# Changing a minibinder against NAD(+) diphosphatase from Ligilactobacillus equi

Target sequence: MRIEKVISMIVVNQQTDEILLIQQYGRKKNILVAGYLYQGENLKTAVKRELAEETGLTPTAIHFNRSKFYQPSNTLMCNFTVVVDGLEDFKVNNEVDRYAWFSRSKAQEAIWPGSLAEEFLLAYLNEKN

Starting binder, 69 residues: DIIYVKSKEEFEEYFEEEFRAFLQKLFEGFTEYLKKYWDEDNPFEKFLELNRGRFEEFYEEFFRRVRLQ

Structure prediction before any mutation:
């Protein structure tokens, strides 16, 4: 039986304290930056790689938040807080259709309702960081 | 105490269901583990090795209890 490994990230703009949400693959749903962990890849490396691939941004800090095992798909999900300085230009790839920075309250309102991304975002917001 | 299943397909389905439940319970402790070790090399492989005895116990108990007719 194979376990899929996924990372996701609460990307925080250091200048504004806003949170990044993105839309991908033609979907009009706001989600977190996320991607698969490659075989043998360390978590910090995966976070840096996915952030760069999706946004062109570089983290100034990475903090592990929590994990969740999603039994229906045997997926082990690891969520991080990722700080970016906010001075770099966003460089979307072909996979990211839209992005925006949201205040904490607006991010909570805008994120895809009922999604695993929402679960991680709400947990982040409730921790008073 | 002994569970008999009628076919190889049913045996495999029962194993997968039980193994998923085992994994769910195993990974309940994963967040606390990663809070300490997420930035080290191979943290997933190390977690699995630390819990190797729990895997061995699962396999031993499953194959003791569940039998193909």

The target site combined a largely hydrophobic strand surface (F64, F69, L76, C78, F80) with M1, I3 and K5 near the N-terminus and a loop and helix spanning L37 to K44. The binder's first helix lay across the strands, and the following loop and second helix approached target L43. No assay was run, so all structures and effects on binding are model predictions. Each step was made on, and compared with, the best design so far, called the template.

## Step 1: E16I/R20H/Q24T/D39W

E16I/R20H/Q24T/D39W was predicted to be highly deleterious. Binder H20 and T24 formed hydrogen bonds to target N74 and Q71, respectively, but position 24 left target F69. Tryptophan removed the salt bridge from binder D39 to target K44 and found no lasting partner, while binder F44 lost target L37, L43 and C78. These losses may have outweighed the new bonds, and the starting design remained the template.

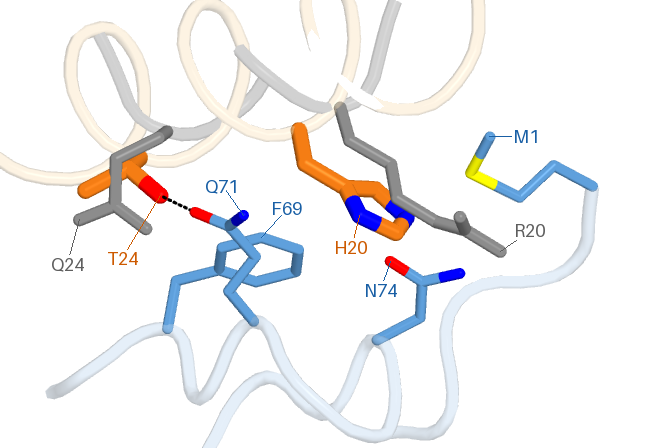
R20H and Q24T near target M1, F69, Q71 and N74, with old side chains gray, new ones orange and target residues blue. Each close-up shows one of several predicted models, with close polar atoms joined by dashes; the description keeps to bonds found in a majority of the models.

## Step 2: F19Y/Q24S/F44V/E45D

F19Y/Q24S/F44V/E45D was superior by the score and became the template. In the binder's second helix, the smaller V44 kept target K5, L37 and L43 but gave up L76 and C78. Beside it, D45 formed a salt bridge with target K5 that the longer glutamate had not made. Binder S24 traded contact with target F69 for a hydrogen bond to Q71, and Y19 stayed against target M1. Smaller side chains may have seated the second helix better, although no change was tested alone.

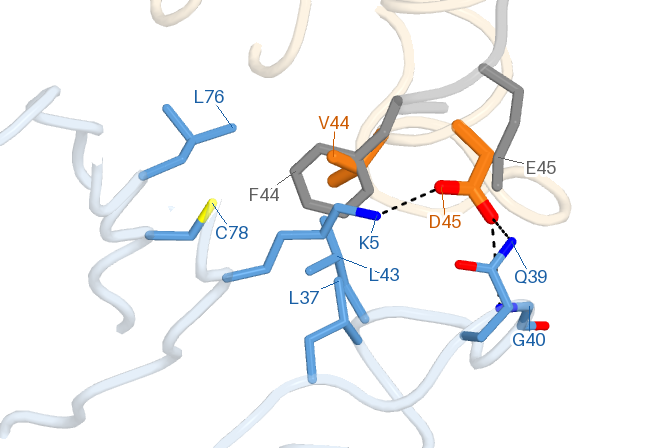
F44V and E45D near target K5, L37, L43, L76 and C78.

## Step 3: E16K/T31D/N42G

E16K/T31D/N42G was predicted to bind far more weakly. Binder D31 preserved threonine's hydrogen bonds to target S67 but lost target F64, plausibly because a carboxylate suits an aromatic surface poorly. In the binder loop, G42 bonded to the backbone of target G40, while the bonds from positions 41 and 42 to target N42 disappeared. Glycine may also have loosened the loop.

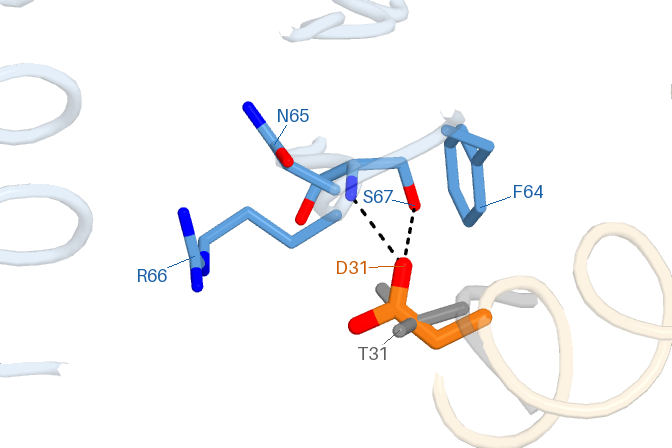
T31D beside target F64, R66 and S67.

## Step 4: D1N/T31P/D41P

D1N/T31P/D41P was predicted to be beneficial and was carried forward as the template. Proline at binder position 31, in the first helix, gave up every hydrogen bond to target S67 but kept its nonpolar ring against F64, and binder F30 gained target C78. Binder P41 lost aspartate's hydrogen bond to target N42, and position 1 remained outside the interface. Proline restricts the backbone, so a better-defined shape may have compensated for the missing bonds.

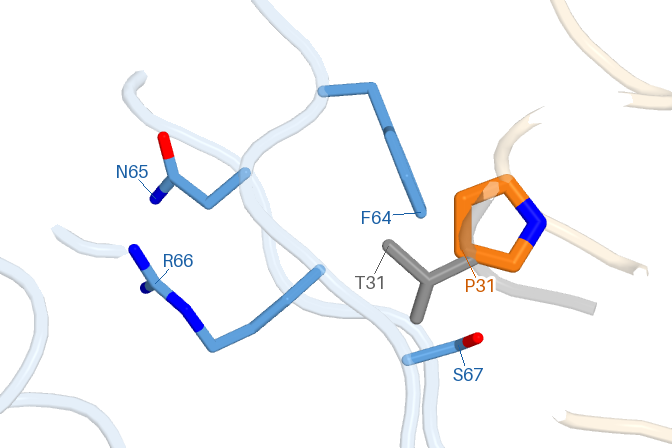
T31P beside target F64, R66 and S67.

## Step 5: A21K/E40I/P41F/F63R

A21K/E40I/P41F/F63R was markedly inferior by the score. Binder positions 21, 40 and 41 only grazed the target before and after, and 63 made no stable contact. Elsewhere, binder N42 lost its backbone bond to target E41, and P31 left target F64. Replacing the loop proline may have disturbed these neighbors indirectly.

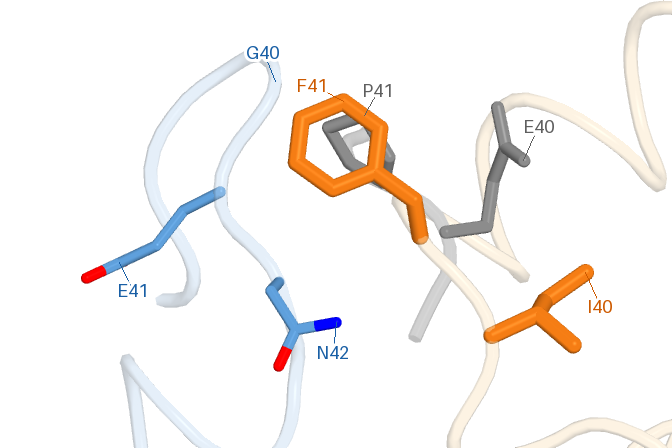
P41F and E40I near target G40, E41 and N42.

## Step 6: S24N/W38F/E40P/N42G

S24N/W38F/E40P/N42G was predicted to be severely damaging, and the binder could not be placed reliably. In the template, binder W38 had covered target F64 and F80, N42 had bonded to the backbone of target G40 and E41, and S24 had met target F69 and Q71. A smaller ring and an altered loop backbone were both possible causes.

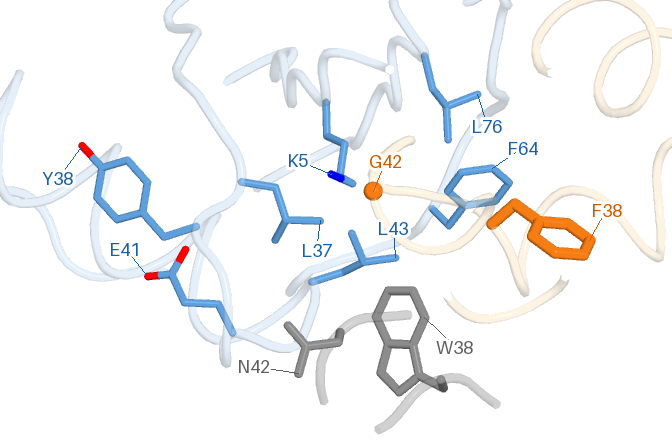
W38F and N42G laid onto the template's pose, near target L37, E41, L43 and F64.

## Step 7: E16Q/R20K/A21F/L34A

E16Q/R20K/A21F/L34A was predicted to be harmful. Binder K20 kept the hydrogen bond to the backbone of target Q71 but lost the one to P72, consistent with lysine lacking arginine's broad hydrogen-bonding group. Binder A34 no longer reached target L43, Q16 drew back from target M1, and F21 added no firm contact.

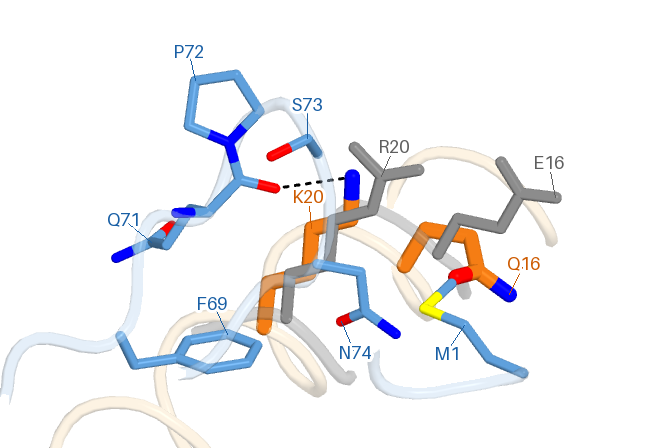
R20K and E16Q near target M1, Q71 and P72.

## Step 8: A21K/L23K/D45E/F55V

A21K/L23K/D45E/F55V was predicted to be neutral, so the template stood. Binder K23 kept leucine's contacts with target I3 and F69, probably through its hydrocarbon stem, and added a hydrogen bond to N74. Binder E45 made a salt bridge with target K5, which D45 only brushed in this template. These gains may have offset the loss of target M1 by binder E16, Y19 and R20.

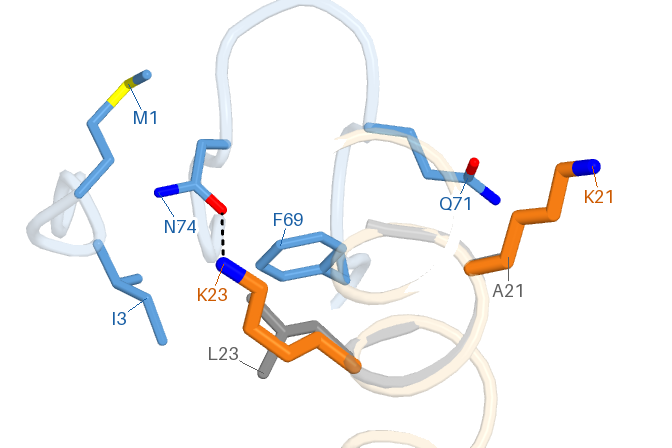
L23K and A21K near target I3, F69, Q71 and N74.

## Step 9: E16L/A21Y/P31V/D39Q

E16L/A21Y/P31V/D39Q was predicted to be strongly deleterious. Binder V31 lay against target S67 instead of F64, and the other new side chains gained no partners. Binder R20 and N42 lost their hydrogen bonds to target P72 and G40, respectively, suggesting a poorer fit at both ends of the first helix.

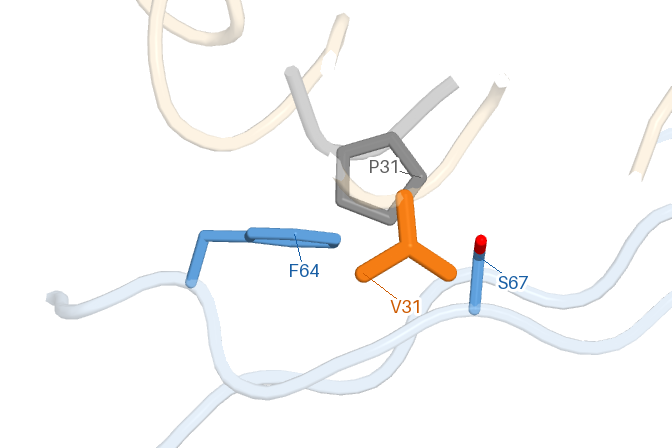
P31V near target F64 and S67.

## Step 10: F27Q/F30L/L34Y/D45E

F27Q/F30L/L34Y/D45E was far inferior by the score and yielded no dependable complex. Binder F27 had covered target I3, F69 and L76, F30 had met target L76 and C78, and L34 had spanned target L43 and F64. Making these side chains polar, smaller and bulkier, respectively, probably spoiled the hydrophobic center of the interface.

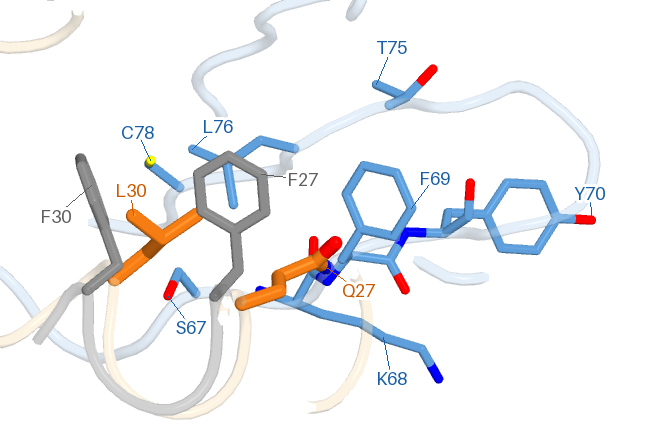
F27Q and F30L laid onto the template's pose, near target F69, L76 and C78.

## Step 11: A21K/E40P/N42D

A21K/E40P/N42D was predicted to be very harmful. The binder shifted, position 42 lost its hydrogen bonds to target G40 and E41, and binder E16 and R20 left target M1. Aspartate may have been repelled by target E41, or P40 may have bent the binder loop away.

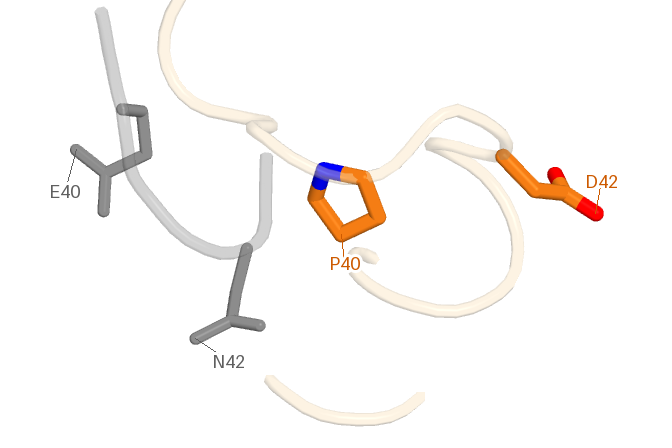
N42D and E40P, with the old binder laid onto the new pose and no target residue near enough to draw.

## Step 12: A21K/P31D/W38D

A21K/P31D/W38D was predicted to bind more weakly. Binder D31 touched target F64 and restored hydrogen bonds to S67, but D38 lost tryptophan's contacts with target F64 and F80. The polar bonds apparently could not make up for removing a large aromatic ring from this greasy patch.

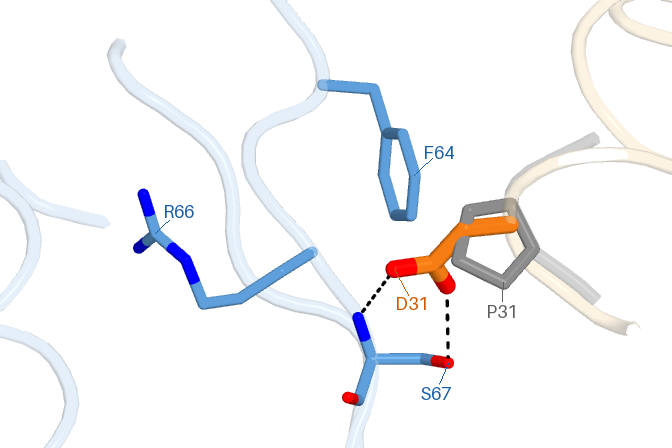
P31D beside target F64, R66 and S67.

## Step 13: L23Y/D39Q/P41S/N42F

L23Y/D39Q/P41S/N42F was predicted to be highly damaging and left the binder's position uncertain. Phenylalanine could not supply the side-chain hydrogen bonding of binder N42, and serine removed the constraint of P41. Binder Y23 may also have crowded target I3 and F69.

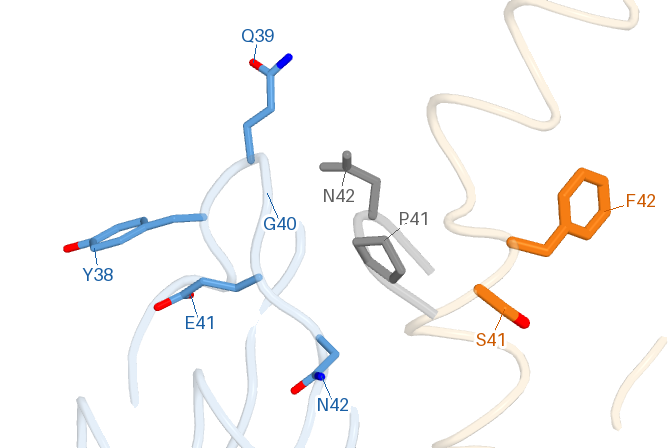
N42F and P41S laid onto the template's pose, near target G40, E41 and N42.

## Step 14: A21K/E40P/F47Y

A21K/E40P/F47Y was greatly inferior by the score, with no trustworthy placement. None of these binder positions had held the target firmly, so contacts did not explain the result. E40P had also featured in steps 6 and 11, hinting at an unsuitable loop backbone, although F47Y could have disturbed the binder's own fold.

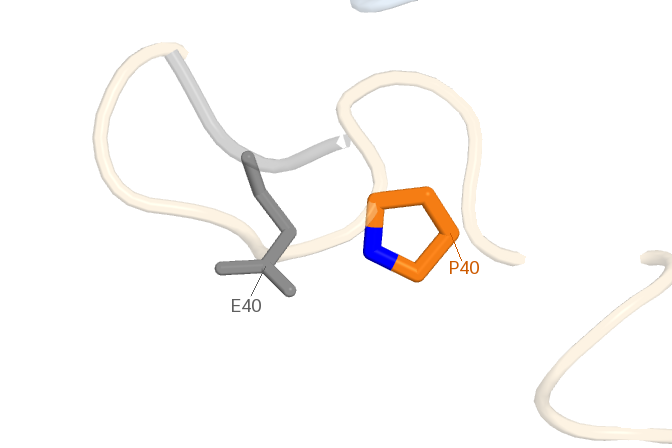
E40P laid onto the template's pose, with no target residue near enough to draw.

## Step 15: Y19F/F27Y/D39Q/V44A

Y19F/F27Y/D39Q/V44A was predicted to be severely deleterious, and no convincing complex emerged. Binder Y27 may have forced a hydroxyl against hydrophobic target I3, F69 and L76, while A44 offered less surface to target K5 and L76. D39Q also removed a negative charge near target K44.

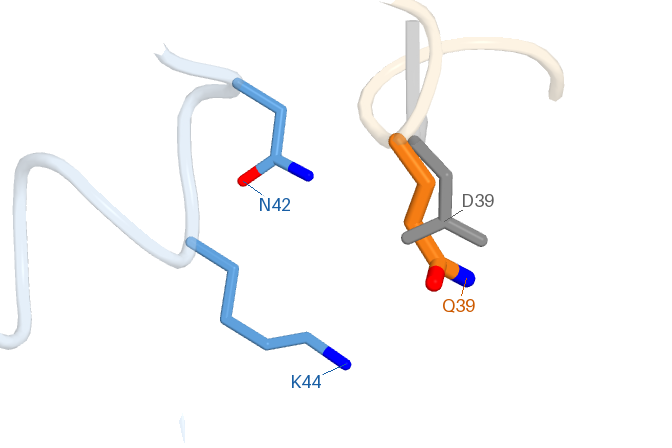
D39Q laid onto the template's pose, near target N42 and K44.

## Step 16: Y19F/P31M/D39R/E40D

Y19F/P31M/D39R/E40D was predicted to bind much more weakly. Binder F19 kept target M1, and M31 reached target R66 as well as F64. However, binder R20 lost target M1 and P72, and S24 left target F69. Binder R39 made no lasting contact, perhaps because target K44 repelled it.

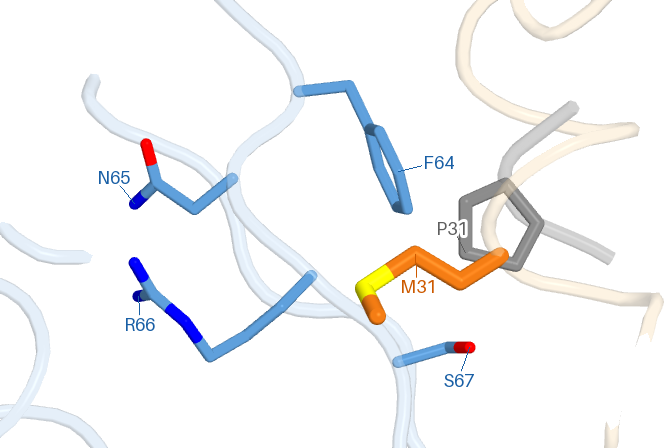
P31M beside target F64 and R66.

## What the predictions favor

The best design came from step 4 and was superior to the start by the score. It carried D1N/F19Y/Q24S/T31P/D41P/F44V/E45D.

Final binder: NIIYVKSKEEFEEYFEEEYRAFLSKLFEGFPEYLKKYWDEPNPVDKFLELNRGRFEEFYEEFFRRVRLQ

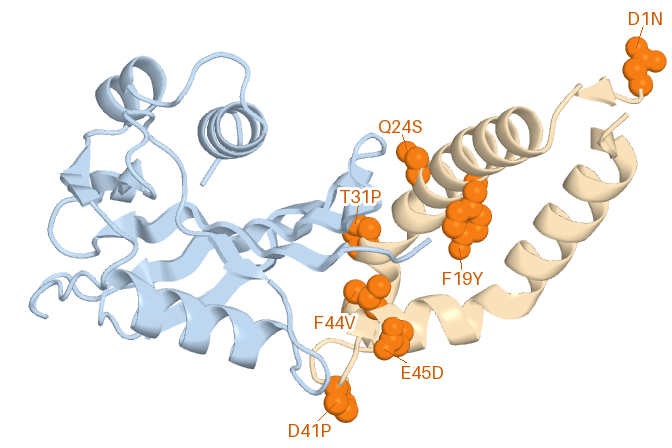
The whole final complex, with the target pale blue, the binder pale orange and side chains that differ from the start as orange spheres.

Because changes came in groups, the preferences at single positions are inferences. The predictions favor a hydrophobic binder face, with phenylalanines at 27 and 30 over target F69, L76 and C78, leucine at 34 between target L43 and F64, and tryptophan at 38 against target F64 and F80. Binder position 23 appears to accept leucine or lysine beside target I3, and valine suits 44 beside target K5 and L76.

Around that face, they favor binder R20 and N42 for hydrogen bonds to the target backbone, serine at 24, prolines at 31 and 41, and acidic residues at 39 and 45 near target K44 and K5. They weigh against proline at binder position 40, replacing binder N42, and shrinking the central hydrophobic side chains or making them polar, even when new hydrogen bonds form elsewhere.